Designing a minibinder against MraZ

The site on MraZ, a transcriptional regulator from Planctomycetia, poses a mixed chemical problem: leucines and aromatic rings lie among acidic and basic side chains, spread over helices, strands and loops. A binder has to cover the greasy parts without burying charges that lack a partner. All structures and outcomes here are computed predictions, and none comes from a binding experiment.

Target sequence, possibly a single domain of the protein: MLFLGKSEHTIDEKLRLSIPARYRLAGPSAEEPAPPMTWVGIALEGGPLRLYREEDFAKLSERYQDGLLQSADVARAELDLYSSAELLRMDGGGRVTLSRDMMDTAGLGRAVVVAGAKSRLEVWDKARWDAEEQSRRGRVRELITRPEGLGRG

Starting binder, 67 residues: DEEFEFASSPSEMARRVLRAILRGARRAAEDGDDEEAAEALRSAANFLLFLRDIFGEDVILEALRSQ

Backbone model:
Amino acid sequence: MLFLGKSEHTIDEKLRLSIPARYRLAGPSAEEPAPPMTWVGIALEGGPLRLYREEDFAKLSERYQDGLLQSADVARAELDLYSSAELLRMDGGGRVTLSRDMMDTAGLGRAVVVAGAKSRLEVWDKARWDAEEQSRRGRVRELITRPEGLGRG
Amino acid sequence: DEEFEFASSPSEMARRVLRAILRGARRAAEDGDDEEAAEALRSAANFLLFLRDIFGEDVILEALRSQ
Repeated sequence: MLFLGKSEHTIDEKLRLSIPARYRLAGPSAEEPAPPMTWVGIALEGGPLRLYREEDFAKLSERYQDGLLQSADVARAELDLYSSAELLRMDGGGRVTLSRDMMDTAGLGRAVVVAGAKSRLEVWDKARWDAEEQSRRGRVRELITRPEGLGRG
Repeated sequence: DEEFEFASSPSEMARRVLRAILRGARRAAEDGDDEEAAEALRSAANFLLFLRDIFGEDVILEALRSQ
């Protein structure tokens, strides 16, 4: 599924985050309810929180096969990845409930930005998002104001 | 030893896997045990490609910058 755009949200006191309606699956017809959605949330230090549809993450995991014995470094990286992942079931109101640990690890306050990142959603702390956006604007302005206009790149 | 075992960044994970690849390649060259070294290298490369698929191509590029 292709995820585009961004929107600002507030995580409530019960740690619920609304998934924007444009990212939710529609039912097979107007008369049948949409299928329930489950997300894989991956929280790594410094964020953002990454959300994948369970089906999409499962397809990625199937391509990676656990073969014979792995090196200790690979086994540790694998543990770090999967231990930072949680299944998040979307409720009837289109919300997922985050854990306190997931929010703390990803550095999320209550004010967040939910952004589409092609194959995943990213949940950013609002203040951090704004700081990153300022850096991106500065980078774009630098590219536009380069001497000789277009350049070679 | 690392304080961030369970909360590593995507690029840090990729760096650990890259380090495993380089160490395994050196051992294979020194010890001559091709089958175990080849399997370890294949496993590490497969996991690195998995990290790329999850986090995007930039995770590998960023990990390479700090060699």

Substitutions are always in the binder. Each candidate is compared with the parent, the best design so far, which stays unless a new one is named.

Candidate 1. With alanine in place of Ser8, leucine in place of Ala20 and histidine in place of Phe55, the design is far inferior by the score. In the parent, Ser8 grazes the target, Ala20 rests on target Asp73, and Phe55 packs against target Leu44, Arg50 and Leu81. A polar histidine plausibly suits that largely greasy patch poorly, but no reliable pose emerges to test the idea.

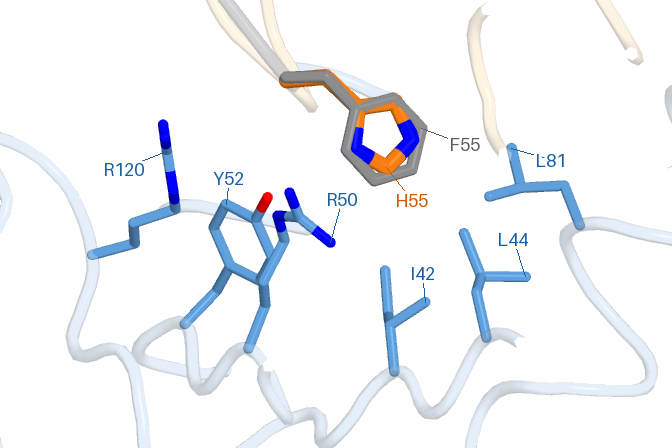
Histidine in place of Phe55, laid onto the parent's pose near target Leu44, Arg50 and Leu81, with the old side chain gray, the new one orange and target residues blue. Dashes in these pictures mark polar contacts in a single prediction; some don't hold up in repeat predictions, and the text doesn't count them.

Candidate 2. Tyrosine in place of Val17, lysine in place of Ala20 and leucine in place of Ile54 prove inferior by the score. Val17 and Ala20 sit by target Ala77 and Asp73, while Ile54 packs on target Tyr52, Phe57 and Leu81. The larger residues on the binder's first helix may crowd the interface, though the pose is too uncertain to single out a cause.

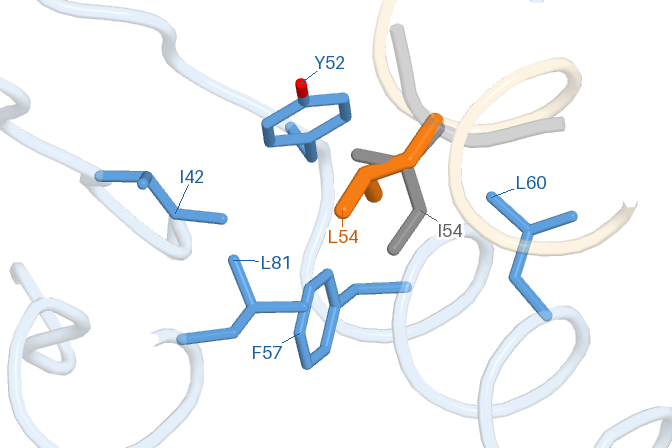
Leucine in place of Ile54, near target Tyr52, Phe57 and Leu81.

Candidate 3. Arginine in place of Ser8 and glycine in place of Asn46 leave the score essentially level. Where serine only brushed the target, Arg8 packs on target Glu45 and forms a backbone hydrogen bond with it. Position 46 still skims target Tyr64, and binder Phe50 loses target Tyr82, so gain and loss may cancel.

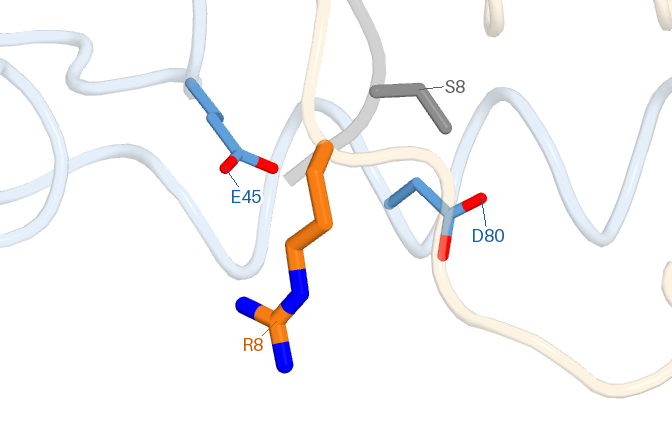
Arginine in place of Ser8, with target Glu45 and Asp80.

Candidate 4. Glycine in place of Ala7, with arginine in place of Glu12, is superior by the score and becomes the parent. The local contacts don't explain it: loop position 7 loses its backbone hydrogen bond to target Glu45, and position 12 has no lasting contact before or after. Elsewhere some packing is lost, but binder Ser8 reaches target Asp80 and binder Arg19 forms a salt bridge with target Asp73. A freer loop or less negative charge near these acids could be responsible.

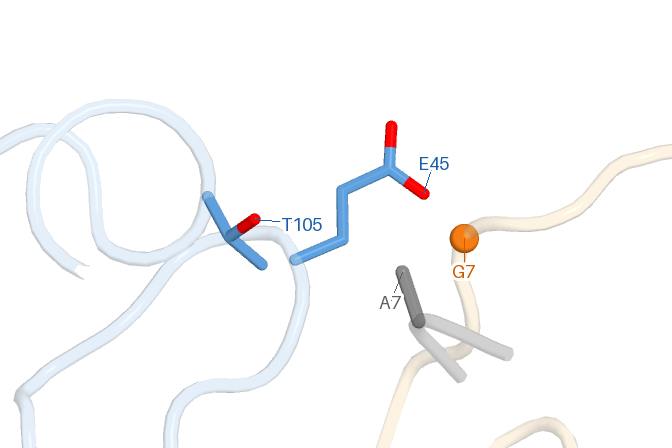
Glycine in place of Ala7, with target Glu45 and Thr105.

Candidate 5. Arginine in place of Ser8, valine in place of Ser11 and leucine in place of Met13 roughly tie with the parent. Arg8 trades serine's hydrogen bond to target Asp80 for bonds to target Glu45 and Ser83, and Val11 stays out of the interface. Leu13 keeps methionine's packing on target Asp80 and Leu81 but misses Leu44. The salt bridge from binder Arg19 also goes, perhaps offsetting the new bonds.

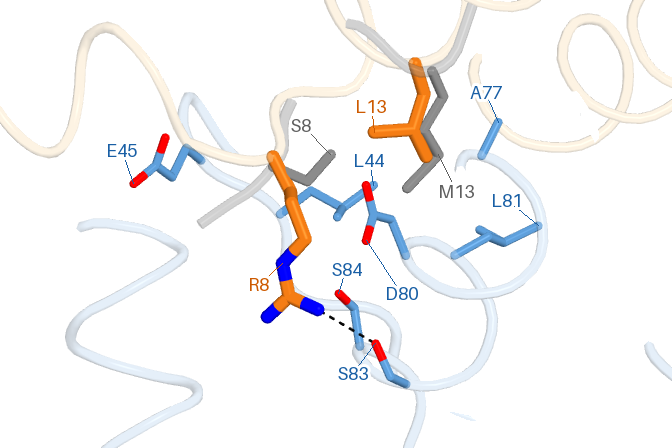
Arginine in place of Ser8 and leucine in place of Met13, near target Leu44, Glu45, Asp80 and Leu81.

Candidate 6. Histidine in place of Ala20, on its own, is inferior by the score. Alanine only just reached target Ser71, Asp73 and Val74, whereas histidine packs on Ser71 and Val74 and hydrogen-bonds to Ser71. The added contacts don't account for the decline. Possibly they fail to repay the cost of partly burying a bulky polar ring.

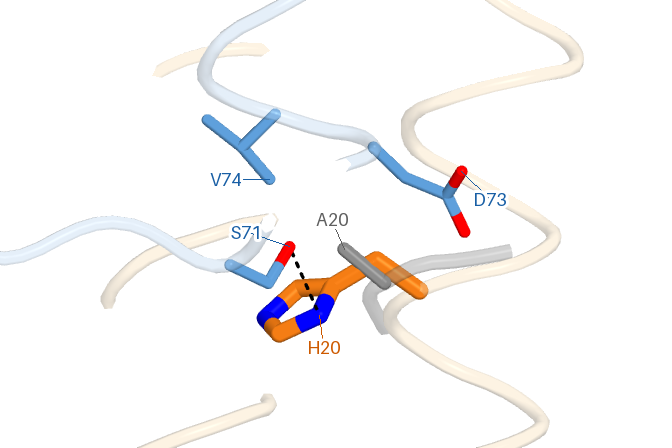
Histidine in place of Ala20, beside target Ser71, Asp73 and Val74.

Candidate 7. The pairing of isoleucine in place of Leu18 and leucine in place of Phe50 scores as inferior. Position 18 has no steady contact either way. Leu50 retains target Leu60 and Tyr64 but gives up the ring's reach to Ser61 and Leu81, and binder Met13 and Phe55 also shed some packing. The cause could be thinner packing or a β-branched isoleucine unsettling the first helix.

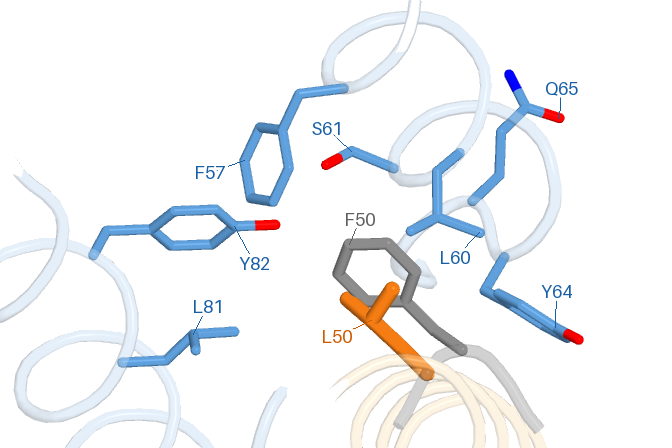
Leucine in place of Phe50, among target Leu60, Ser61, Tyr64 and Leu81.

Candidate 8. Phenylalanine in place of Met13, asparagine in place of Glu39 and tyrosine in place of Phe47 give a far inferior score. The model cannot place this binder with confidence. In the parent, Glu39 only grazes target Leu68, but Met13 lies on target Leu44, Asp80 and Leu81, and Phe47 on target Val74, Ala77 and Glu78. A rigid ring at 13 or an extra hydroxyl at 47 might not fit.

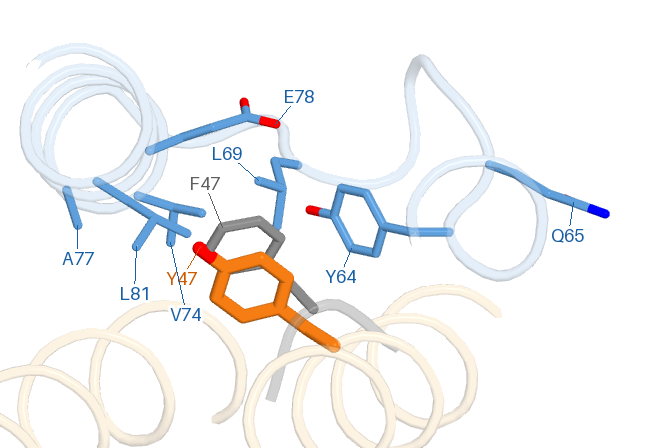
Tyrosine in place of Phe47, near target Val74, Ala77 and Glu78.

Candidate 9. Asparagine in place of Met13 and tyrosine in place of Phe55 are far inferior by the score. Both original residues cover target Leu44 and Leu81, and Phe55 also meets target Ile42 and Arg50. No dependable pose results, but each substitution brings a polar group to a hydrophobic patch, a likely penalty.

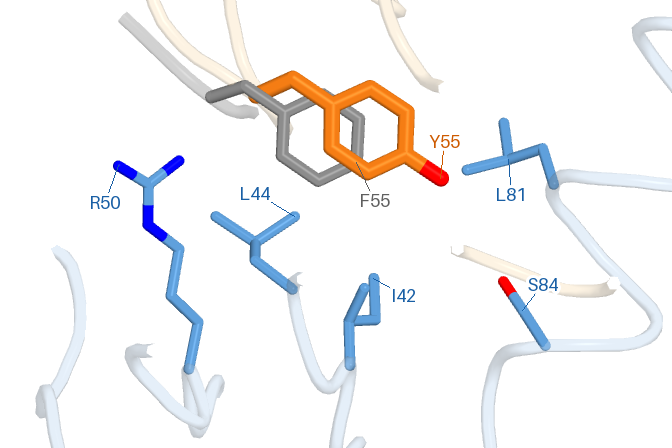
Tyrosine in place of Phe55, near target Ile42, Leu44, Arg50 and Leu81.

Candidate 10. Given phenylalanine in place of Ser9, glycine in place of Ala44 and valine in place of Ile54, the score is far inferior. Ser9 and Ala44 scarcely touch the target, while Ile54 sits against target Tyr52, Phe57 and Leu81. Valine could underfill that pocket and glycine could loosen the binder's second helix, but without a trustworthy pose these remain guesses.

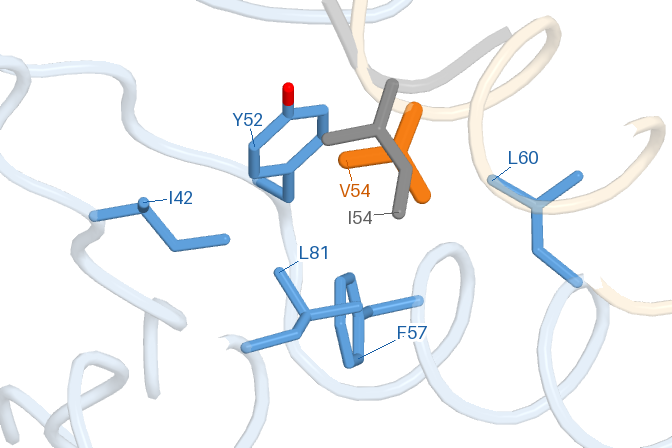
Valine in place of Ile54, near target Tyr52, Phe57 and Leu81.

Candidate 11. Leucine in place of Met13, lysine in place of Ala40 and leucine in place of Phe50 are superior by the score, and all pass into the new parent. Leu13 swaps target Leu44 for Ala77, and Leu50 again keeps only target Leu60 and Tyr64. Lys40 lies along target Leu69 and Gln70, which alanine did not reach, and binder Glu39 and Ser43 join it on that loop. Both leucines appeared earlier without a gain, so the loop contacts are a tempting explanation, though nothing isolates them.

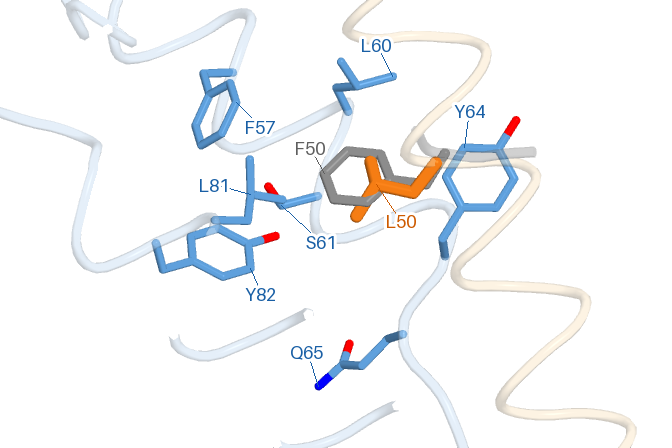
Leucine in place of Phe50, with target Leu60, Ser61, Tyr64 and Leu81.

Candidate 12. Leucine in place of Ile54, now alone, is superior by the score and is carried forward. In this parent, isoleucine packs on target Phe57 and Leu81. Leucine adds packing on target Tyr52 and keeps the backbone hydrogen bond to it, though the one to target Arg120 lapses. Branching farther from the backbone seems to fit the pocket better, which suggests that candidate 2 suffered from its other substitutions or its different parent.

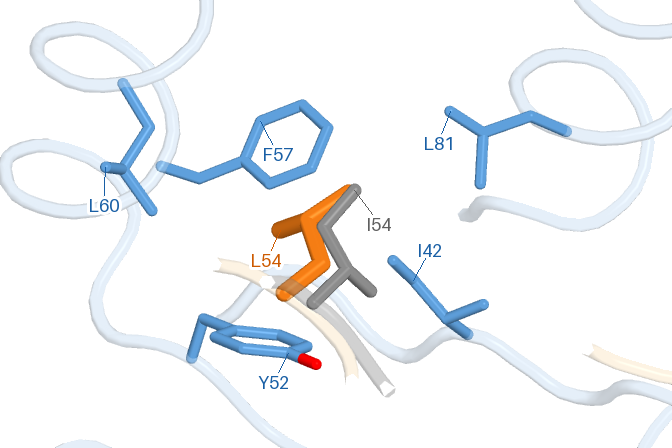
Leucine in place of Ile54, among target Ile42, Tyr52, Phe57 and Leu81.

Candidate 13. Histidine in place of Ser8, isoleucine in place of Asp53 and tryptophan in place of Leu54 make a design that is far inferior by the score. Its pose is unresolved. Ser8 was only lightly engaged, but isoleucine cannot reproduce Asp53's salt bridge to target Arg63 or its hydrogen bond to target Tyr64. Tryptophan may also be too large for leucine's pocket.

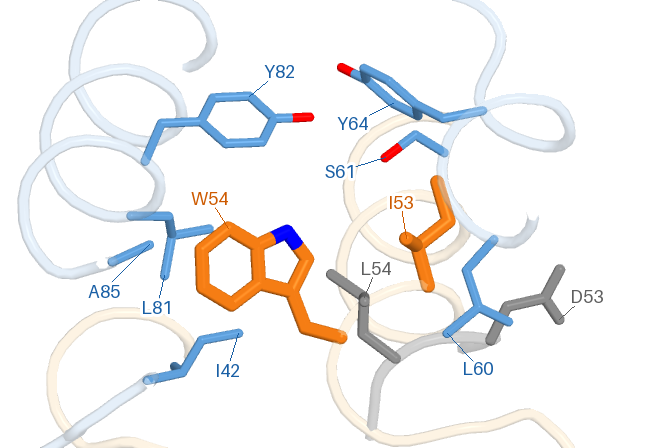
Tryptophan in place of Leu54 and isoleucine in place of Asp53, near target Leu60, Tyr64 and Leu81.

Candidate 14. Valine in place of Glu36 makes no real difference to the score. Both side chains pack on target Leu69, suggesting that this contact needs only some carbon surface. Binder Asn46 picks up target Tyr64 and Asp66 without evident benefit.

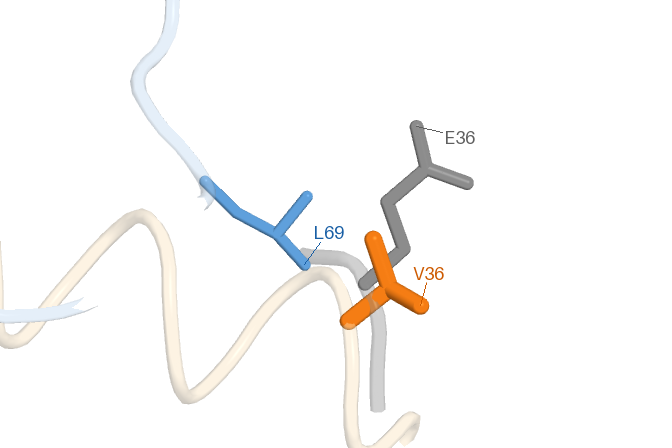
Valine in place of Glu36, beside target Leu69.

Candidate 15. By the score, phenylalanine in place of Ala44 is far inferior. Alanine just brushes target Val74, whereas the ring packs on it and on target Ser71. Meanwhile binder Glu36 and Glu39 both lose target Leu69, so the ring may act as a wedge between the second helix and the target loop.

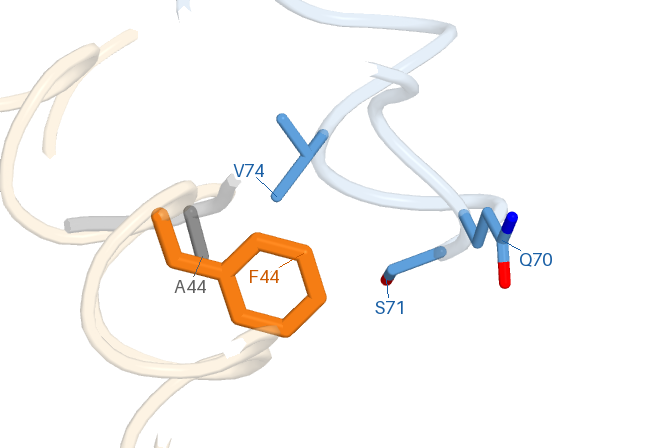
Phenylalanine in place of Ala44, by target Gln70, Ser71 and Val74.

Candidate 16. Alanine in place of Pro10 scores about even with the parent. Proline's packing on target Leu44 fades to a graze, and binder Leu13 loses that residue too. Binder Ser9 moves onto target Leu44 and Glu45, apparently compensating.

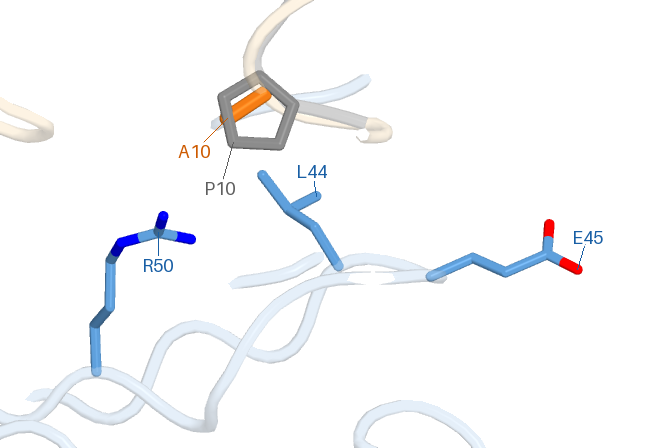
Alanine in place of Pro10, near target Leu44, Glu45 and Arg50.

Candidate 17. Alanine in place of Arg42 and methionine in place of Phe47 come out superior by the score, giving a new parent. Arg42 had no lasting contact, and alanine lightly touches target Asp66 and Leu68. Met47 keeps target Val74 and Glu78 but drops Ala77 and Leu81, while binder Glu39 gains packing on target Leu68 and a hydrogen bond to the backbone of Leu69. Less bulk at either position may let the helix settle against the loop.

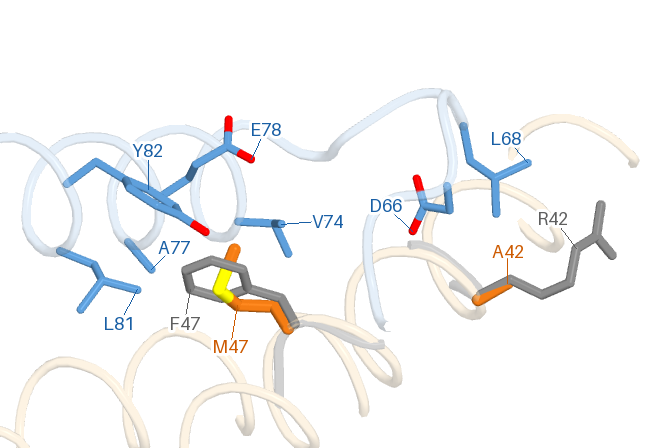
Methionine in place of Phe47 and alanine in place of Arg42, with target Asp66, Leu68, Val74 and Glu78.

Candidate 18. Proline in place of Glu5, arginine in place of Ser8 and tyrosine in place of Ser43 are far inferior by the score. No credible pose is found. Glu5 has no steady contact, and Ser8 hydrogen-bonds to target Glu45 and Asp80, although earlier candidates tolerated arginine there. Ser43 lies close to target Asp66, Leu68, Leu69, Gln70 and Val74, so crowding by tyrosine is a reasonable suspect.

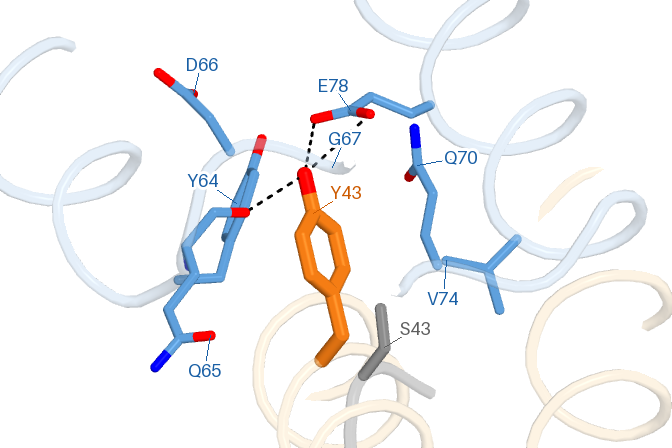
Tyrosine in place of Ser43, near target Asp66, Gln70 and Val74.

The best design overall is candidate 17, far superior to the start by the score and with a confidently predicted interface. It carries Gly7, Arg12, Leu13, Lys40, Ala42, Met47, Leu50 and Leu54.

Final sequence: DEEFEFGSSPSRLARRVLRAILRGARRAAEDGDDEEAAEKLASAANMLLLLRDLFGEDVILEALRSQ

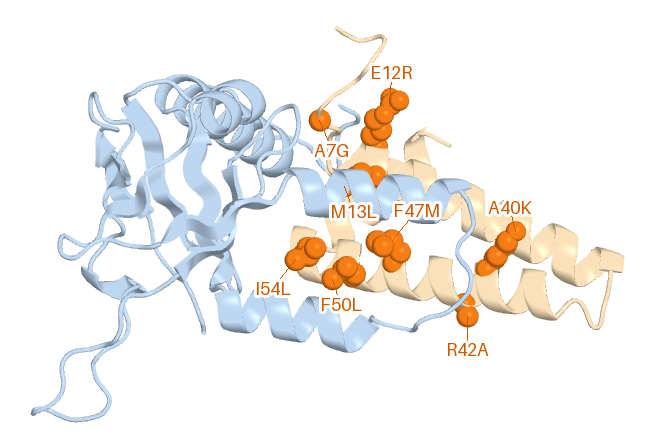
The final complex, with the target pale blue, the binder pale orange and side chains that differ from the start as orange spheres.

The predictions favor a hydrophobic center, with binder Leu13, Leu54 and Phe55 gathered around target Leu81 and reaching target Leu44, Tyr52 and Phe57. Alongside, binder Leu50 covers target Leu60 and Tyr64, and binder Met47 covers target Val74 and Glu78. Of the retained substitutions, only Leu54 is shown to help on its own.

Around that center, the models pair binder Asp53 with target Arg63, binder Arg16 and Arg23 with target Asp73, and binder Ser8 with target Glu45 and Asp80. The long side chains of binder Glu39 and Lys40 lie along the target loop at Leu69, while binder positions 10 and 36 tolerate some change.

The predictions favor keeping binder positions 20 and 44 small, since a ring at either scores lower despite adding contacts. Less certainly, because these came with other substitutions, they argue against polar groups at 13 and 55, valine or tryptophan at 54, removing the acid at 53, and bulk at 43.